The target is a septum formation family protein from Humibacillus xanthopallidus.

Target sequence: MLYITVVDCSATHDAEVTLRALLTGTRKWPGDDAVDAAAEARCNAAFASYVGVPFEQSRLETDFYTTDRTGWSAGDRRLICLVYDPDNTSLTRSLRGSHL

Starting antibody Fv, numbered sequentially along each chain: VH: QVQLVESGGGLVKPGGSLRLSCVSSGFFSERATLSWVRQAPGGGLEWVANIYVKNDKTYYVDSVKGRFTSSRDNTKNSLFLQLNSLRAEDTGIYYCTRIKSKHINWGQGTLVTVSS VL: DVVLTQSPLSLPVILGQPASISCRSSQSLLDSNGDTYLNWFQQRPGQSPRRLIYKLSNRVSGVPERFSGSGSGTDFTLEISRVEAEDVGIYYCMQSLQGLYTFGQGTKVEIK

Predicted complex (target, then binder):
């Protein structure tokens, strides 16, 4: 994620944060696949709320940042979900509620 | 939008080598699969190689194992395919592709001709 | 490698009528999360392939509603409810479960 723009038509951006959250789990590293699956589930739900349509029915894309094994062991559980338009990297309006 | 541009195709004799390059206009997500797909003249589509960006695991169709090597340079948004010990049956258009979730991007293709 | 077998390989169609293409996989395309990684591609003459359907039945944005995908286990179907002239081309099923992806042989659709 680069930054959040709340429909300021003068501000150019290429992605928007749809969710900042914490993943759950014990101190044991769950593995890359398990973390990605959990992140994907959270981010797809956040996408639907943010954009206004389910991910599978949208032309927009999602991506995310998660902690790694080292961060997990140190207590880092952060998840940042993003939405972006693969056809337009110079957005001047928010994707929130866009139903794209 | 993500655009993919292949280069490096050409005419080569059997046993020769070529190196194909694919440059992307955007970064490769860790959730993406980068691939090479070929199509022989008048023929169908064949996946040649996959690279999973997350862990760089790379897979090849059996007919090219030991002869072709695919790699990437994330700092240059580039995908490569080294073609060694080329055979006539390797002739075709080679596309690079990027698959992430529901989106796929194709290049325009680069022609490889293996002929005496 | 996962082998995908399409039938028929040649499909003459009549404008306005339904058309159907079958695809059979040598192994299940279902993953542990319940998703089925079967895709359908269309290649019009002189063009790069485009994906019509992903994860069994999800239409890619912009793909007409007359295209639908279905199936279970190892048997899959692409249906065109009413064929239009622009639907001519070669259709491929494709699996993206893991490892190296694979295509079916292709089905050439042409107007009768």
């Amino acid at each position: 994620m680069l930054y959040i723009t709340v429909v300021d038509c003068s501000a150019t951006h290429d992605a928007e944060v749809t969710l900042r959250a914490l993943l759950t789990g014990t101190r044991k590293w769950p593995g890359d696949d398990a973390v990605d699956a959990a992140a994907e589930a959270r981010c797809n739900a956040a996408f639907a709320s943010y954009v206004g349509v389910p991910f599978e029915q949208s032309r927009l894309e999602t991506d995310f940042y998660t902690t790694d094994r080292t961060g997990w062991s140190a207590g880092d559980r952060r998840l940042i979900c993003l939405v972006y338009d693969p056809d337009n990297t110079s957005l001047t309006r928010s994707l929130r509620g866009s139903h794209l | 939008q993500v655009q993919l541009v292949e280069s490096g195709g050409g005419l080569v004799k059997p046993g020769g080598s070529l190196r194909l390059s694919c440059v992307s206009s955007g970064f490769f997500s860790e959730r993406a699969t980068l691939s090479w797909v070929r199509q022989a003249p008048g023929g169908g589509l064949e996946w040649v190689a996959n690279i999973y960006v997350k862990n760089d695991k790379t897979y090849y169709v059996d007919s090219v194992k030991g002869r072709f090597t695919s790699s990437r340079d994330n700092t240059k948004n580039s995908l490569f395919l080294q073609l060694n010990s080329l055979r006539a049956e390797d002739t075709g258009i080679y596309y690079c592709t990027r698959i992430k979730s529901k989106h796929i991007n194709w290049g325009q293709g680069t022609l490889v001709t293996v002929s005496s | 490698d996962v082998v995908l077998t399409q039938s028929p390989l040649s499909l003459p169609v009549i404008l306005g009528q339904p058309a159907s293409i079958s695809c059979r996989s040598s192994q299940s395309l279902l993953d542990s999360n319940g998703d089925t990684y079967l895709n359908w591609f269309q290649q019009r003459p002189g063009q790069s392939p485009r994906r019509l359907i992903y994860k069994l039945s999800n239409r890619v944005s912009g793909v007409p509603e007359r295209f639908s995908g279905s199936g279970s286990g190892t048997d899959f179907t692409l249906e065109i409810s009413r064929v239009e002239a622009e639907d001519v081309g070669i259709y491929y099923c494709m699996q993206s479960l893991q490892g190296l992806y694979t295509f079916g042989q292709g089905t050439k659709v042409e107007i009768k």

All structures and binding outcomes here are computed predictions, not measurements.

## Step 1

What happens with heavy Gly26 to Thr and Arg31 to His in CDR-H1, plus Lys100 to His in CDR-H3?

The design ranks higher and becomes the working design. Thr26 adds packing against target Thr89. His31 still rests on target Phe64 but hydrogen-bonds to Asp63 instead of the Phe64 backbone. Position 100 trades a salt bridge with target Glu61 and a bond to the Thr62 backbone for broader packing on Glu61, Asp63 and Tyr84. Both His100 and heavy Arg98 now hydrogen-bond to that tyrosine. Compact polar rings may suit these strands, though no substitution is tested alone.

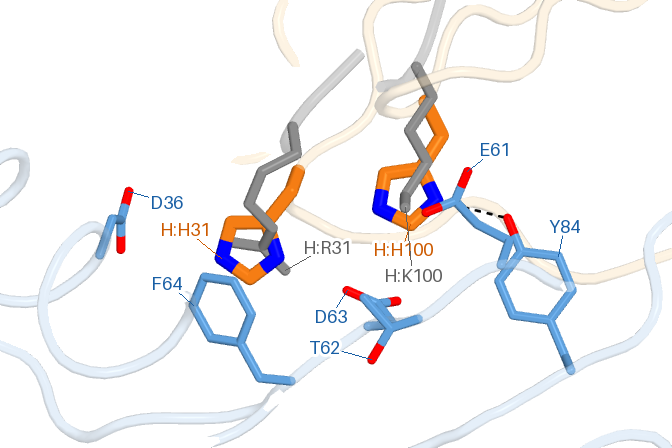
Heavy Lys100 to His and Arg31 to His near target Glu61, Asp63, Phe64 and Tyr84, with old side chains gray, new ones orange and target residues blue. In every panel, a dashed line is a polar contact in that particular model; a bond that most other predictions lack is treated as absent in the text.

## Step 2

How do heavy Ile99 to Asp, His103 to Thr and Asn105 to Leu, all in CDR-H3, fare?

Predicted binding is improved, and all three carry forward. Thr103 keeps the hydrogen bond to target Glu61 but lacks the histidine's other contacts. Positions 99 and 105 make no lasting contact before or after, and heavy Val2 and Arg98 lose hydrogen bonds. The contacts do not explain this gain.

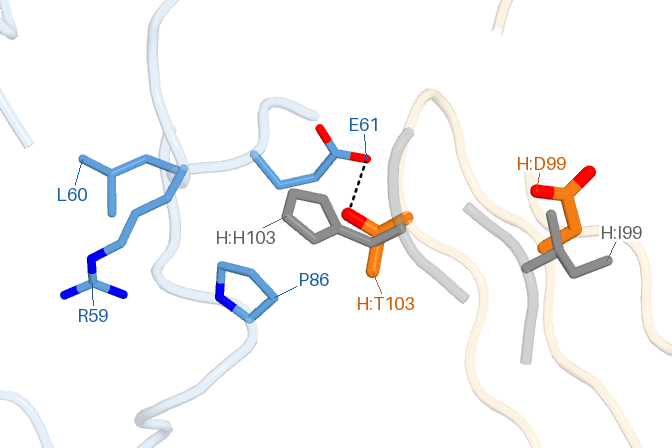
Heavy His103 to Thr and Ile99 to Asp, with target Arg59, Glu61 and Pro86.

## Step 3

What follows from heavy Ser29 to Ile, heavy Ser101 to Thr and light Asn58 to Ile in CDR-L2?

The result is inferior by the score. Ile29 cannot form the serine's hydrogen bond to target Asp63. Thr101 packs against target Phe55 and bonds to Glu61 through its backbone rather than its hydroxyl, while light Ile58 leans on target Glu56. The binder shifts, gaining light-chain links to target Asp33 and Glu40, but these apparently do not repay heavy His31's loss of Asp63 and Phe64.

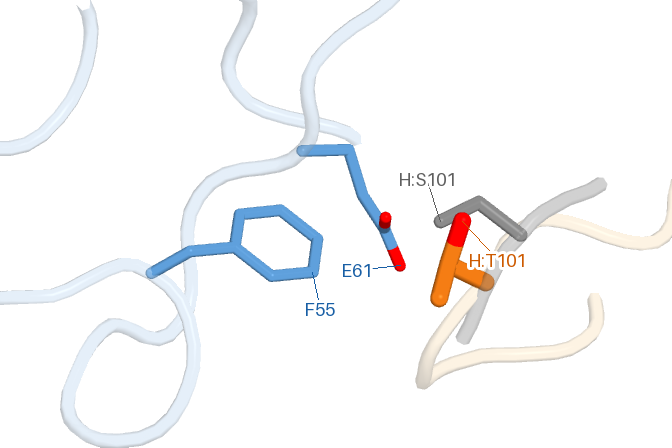
Heavy Ser101 to Thr beside target Phe55 and Glu61.

## Step 4

What about heavy Thr103 to Asp, light Asn33 to Gly in CDR-L1 and light Ser61 to Thr in CDR-L2?

Together they are predicted to weaken binding greatly. Asp103 puts a negative charge beside target Glu61, where threonine offered a hydrogen bond, so repulsion is a plausible cause. Light Gly33 loses only glancing contacts, and light Thr61 stays against target Arg59 while adding a bond to the Ser58 backbone.

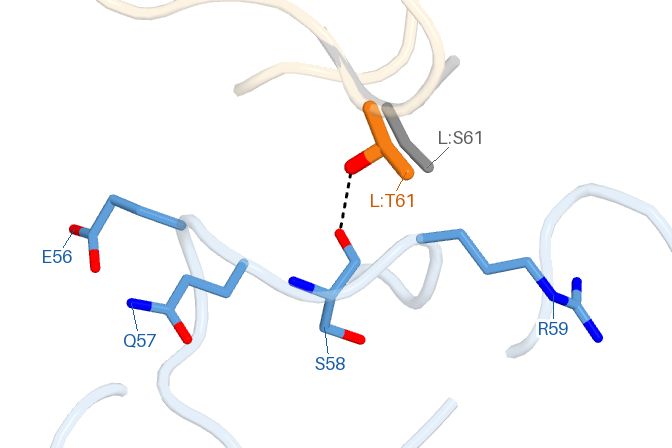
Light Ser61 to Thr near target Ser58 and Arg59.

## Step 5

How does the design respond to heavy Ser29 to Lys, His31 to Tyr and Thr103 to Ser?

It ranks far lower. No reliable binding arrangement emerges, so new contacts cannot be read. The original residues bonded to target Asp63 and Glu61, and the bulkier lysine and tyrosine may not fit around Asp63.

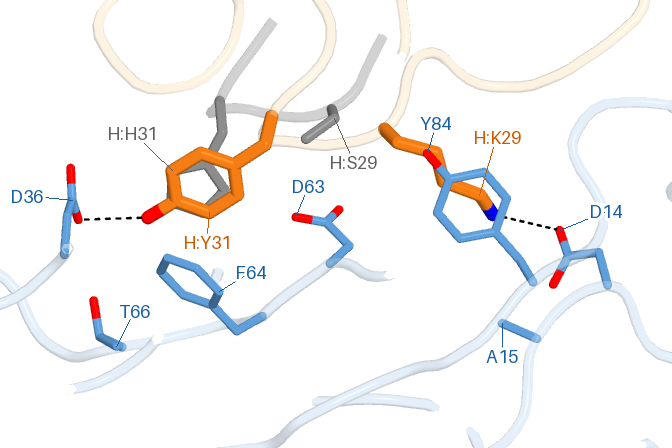
Heavy His31 to Tyr and Ser29 to Lys, with target Asp63, Phe64 and Tyr84.

## Step 6

What comes of heavy Thr26 to Asn, heavy Lys102 to Leu and light Asn33 to Tyr?

This is a large predicted loss, with the binder's placement uncertain. Lys102 hydrogen-bonded to the backbone of target Phe55, Ser58 and Leu60, where a helix gives way to a loop. Leucine has no amino group to do this, which makes it the likeliest culprit, although Thr26's packing on target Thr89 is also at stake.

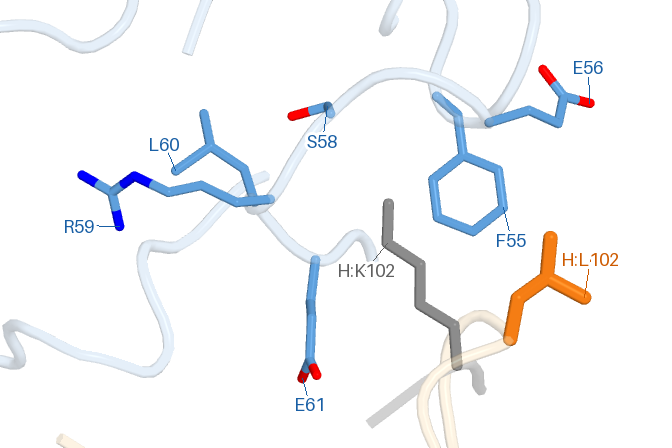
Heavy Lys102 to Leu near target Phe55, Ser58 and Leu60.

## Step 7

What does heavy Arg98 to Ile, at the base of CDR-H3, do alone?

Predicted binding is sharply reduced. The arginine only grazed target Tyr84, and isoleucine makes no lasting contact. Heavy His100 comes off target Asp63, while heavy Phe27 and Ser29 gain contacts. So slight a direct role hardly explains the drop, and the branched, nonpolar side chain may instead disturb the loop.

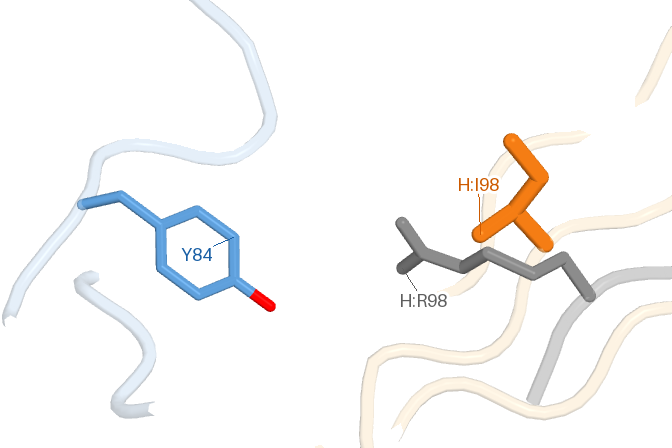
Heavy Arg98 to Ile beside target Tyr84.

## Step 8

Where do heavy Ser29 to Phe, light Arg59 to Lys and light Ser61 to Asn leave the design?

It ranks far below the working design. Phe29 forfeits the hydrogen bond to target Asp63, light Lys59 loses a faint touch on target Glu56, and light Asn61 still lies against target Arg59. The binder moves and heavy His100 loses target Tyr84, which probably outweighs the new contacts from heavy Gln3 and Phe27.

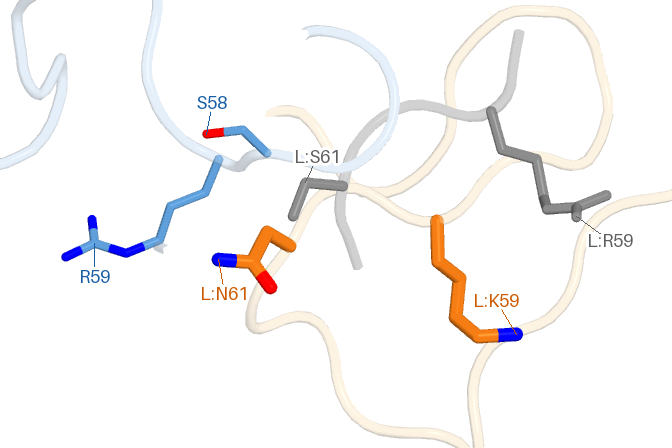
Light Ser61 to Asn and Arg59 to Lys, with target Ser58 and Arg59.

## Step 9

What is the effect of heavy Ser29 to Thr, heavy Thr103 to Gly and light framework Tyr54 to Leu?

The combination is far inferior by the score. Thr29 retains a hydroxyl yet misses target Asp63, Gly103 has none to offer Glu61, and light Leu54 loses slight contact with target Phe55 and Glu56. As the binder repositions, heavy His31 leaves target Phe64 and His100 loses its bond to Tyr84. Several anchors thus seem to slip together.

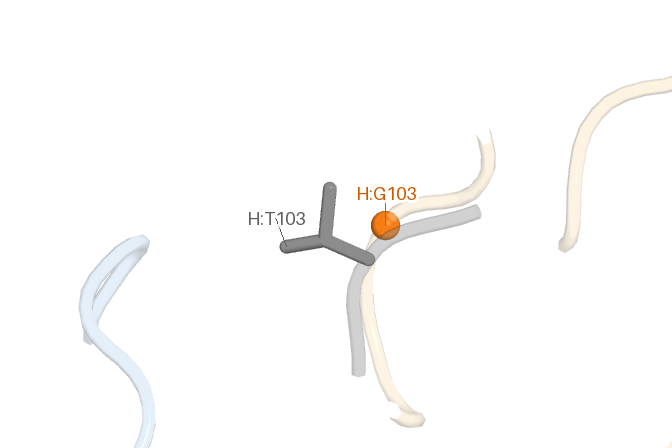
Heavy Thr103 to Gly, with the old binder laid onto the new pose and no target residue close enough to draw.

## Step 10

Does heavy Thr33 to Ile, in CDR-H1, matter?

Predicted binding is essentially unchanged, and the working design keeps threonine. Neither residue steadily touches the target, so the added hydrophobic bulk presumably finds no partner.

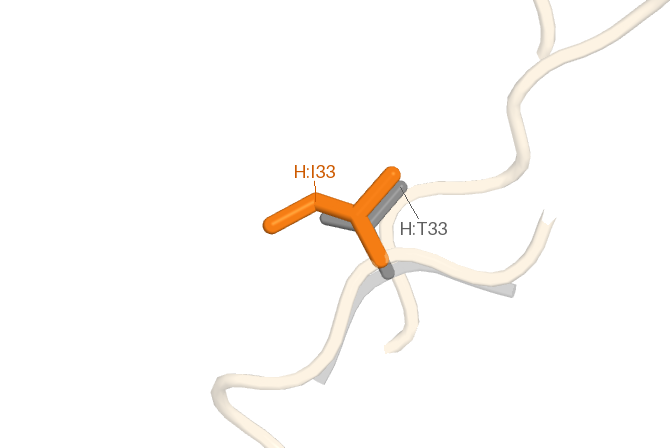
Heavy Thr33 to Ile, with no target residue within drawing range.

## Step 11

What does heavy Asp56 to Gly, in CDR-H2, do?

It ranks about level and is not kept. Neither residue engages the target, which suggests that this charge contributes little to the interface.

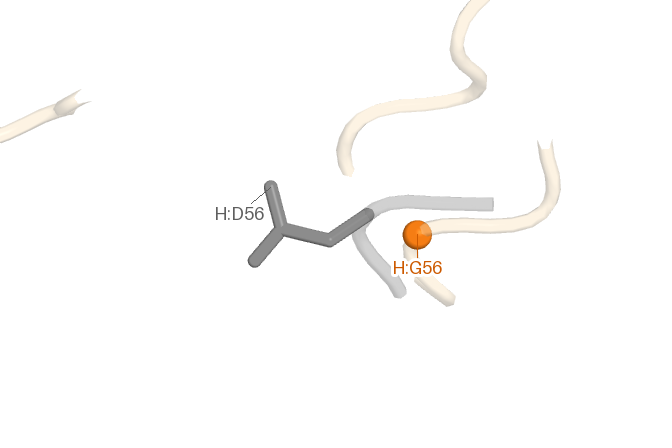
Heavy Asp56 to Gly, with no target residue near enough to show.

## Step 12

How do heavy Glu30 to Leu, heavy Arg98 to His and light Asn58 to Leu compare?

There is no clear predicted gain or loss, so the working design stands. Unlike the glutamate, Leu30 packs on target Asp63 and Tyr65 and bonds to Asp63 through its backbone. Heavy Ser29 switches from Asp63 to Tyr84, His98 loses arginine's slight contact, and light Leu58 still only brushes target Glu56. Either position 98 tolerates histidine better than isoleucine, or the other changes offset its cost.

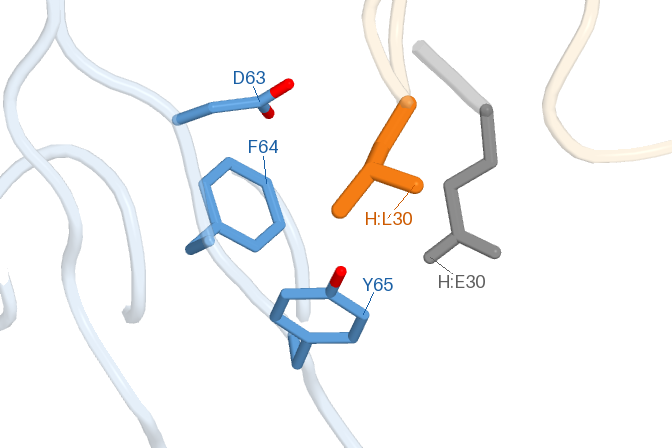
Heavy Glu30 to Leu beside target Asp63, Phe64 and Tyr65.

## Step 13

What results from heavy Glu30 to Tyr, heavy Ser101 to Tyr and light Tyr54 to Phe?

Predicted binding is reduced. Tyr30 reaches target Asp63 and Tyr65, and light Phe54 packs on target Glu56. Tyr101 gives up the hydrogen bond to target Glu61, bonding to Glu40 and lying against Phe55 and Thr62 instead. Heavy Ser29 also loses its Asp63 bond. The extra aromatic packing seems not to compensate.

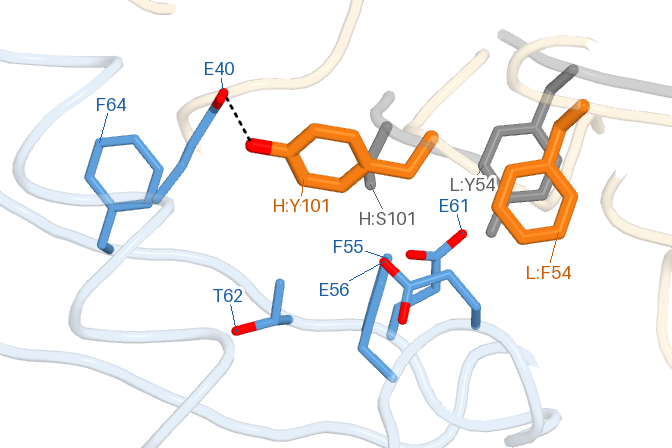
Heavy Ser101 to Tyr and light Tyr54 to Phe, with target Glu40, Phe55, Glu56 and Glu61.

## Step 14

What does heavy Ser101 to Val do by itself?

The predicted loss is large. Valine packs against target Phe55 but cannot replace serine's hydrogen bond to Glu61. Heavy Ser29 loses Asp63, while heavy Phe27 and Glu30 gain contacts. Taken with the threonine and tyrosine variants, this suggests that position 101 needs a small hydroxyl side chain placed to reach Glu61.

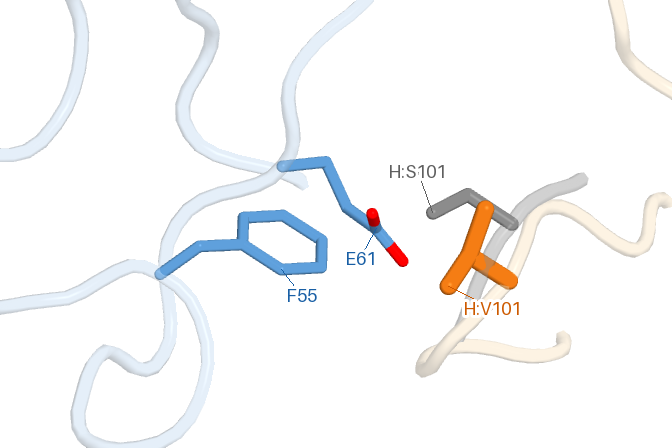
Heavy Ser101 to Val beside target Phe55 and Glu61.

## Step 15

How does heavy Phe28 to Glu, in CDR-H1, fare?

It is predicted to strengthen binding and joins the working design. Neither side chain holds a target contact, but heavy Gln3 now packs on target Asp87 and bonds to its backbone, and heavy Thr26 bonds to the Pro86 backbone. The benefit appears indirect, perhaps from CDR-H1 settling differently.

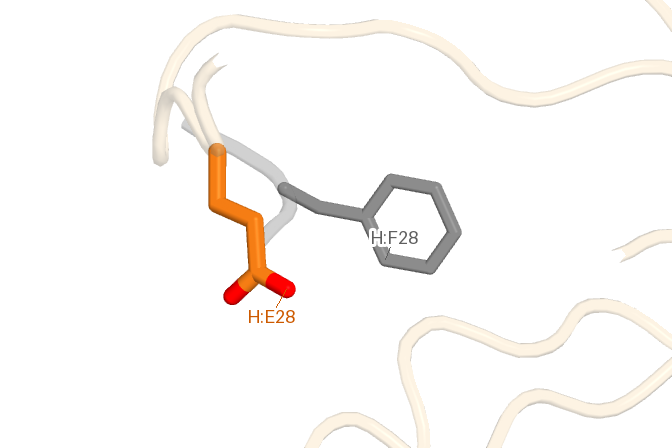
Heavy Phe28 to Glu, with no target residue close enough to appear.

## What the predictions favor

The best design combines steps 1, 2 and 15, ranks far above the start and has a confidently modeled interface: VH: QVQLVESGGGLVKPGGSLRLSCVSSTFESEHATLSWVRQAPGGGLEWVANIYVKNDKTYYVDSVKGRFTSSRDNTKNSLFLQLNSLRAEDTGIYYCTRDHSKTILWGQGTLVTVSS VL: DVVLTQSPLSLPVILGQPASISCRSSQSLLDSNGDTYLNWFQQRPGQSPRRLIYKLSNRVSGVPERFSGSGSGTDFTLEISRVEAEDVGIYYCMQSLQGLYTFGQGTKVEIK

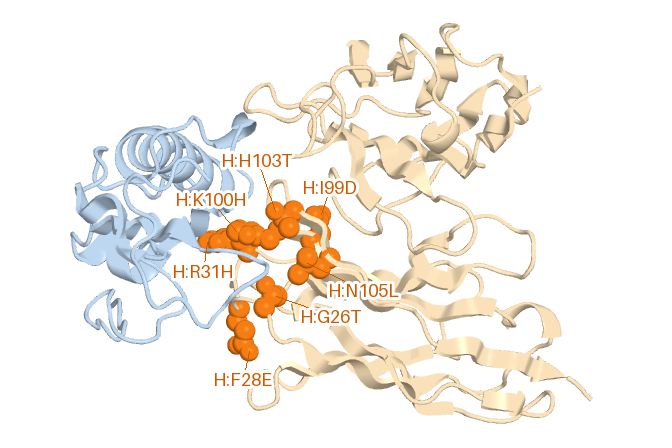
The final complex, with the target pale blue, the binder pale orange and side chains that differ from the start as orange spheres.

The predictions favor a heavy-chain grip on the target's strands, with small hydrogen-bond donors facing its acids: Ser101 and Thr103 for Glu61, and Ser29 and His31 for Asp63. Heavy His100 and Arg98 supply polar partners for target Tyr84, while Lys102 offers an amino group to the backbone of target Phe55, Ser58 and Leu60.

Around this core, heavy Phe27 packs on the target, heavy Lys54 pairs with target Asp36, and light Ser61 rests on target Arg59. Glutamate is preferred to phenylalanine at heavy 28.

The clearest substitutions to avoid are valine at heavy 101 and isoleucine at heavy 98, each costly alone. Combined substitutions also argue, less firmly, against replacing heavy Ser29 or Lys102, or placing an acid beside target Glu61.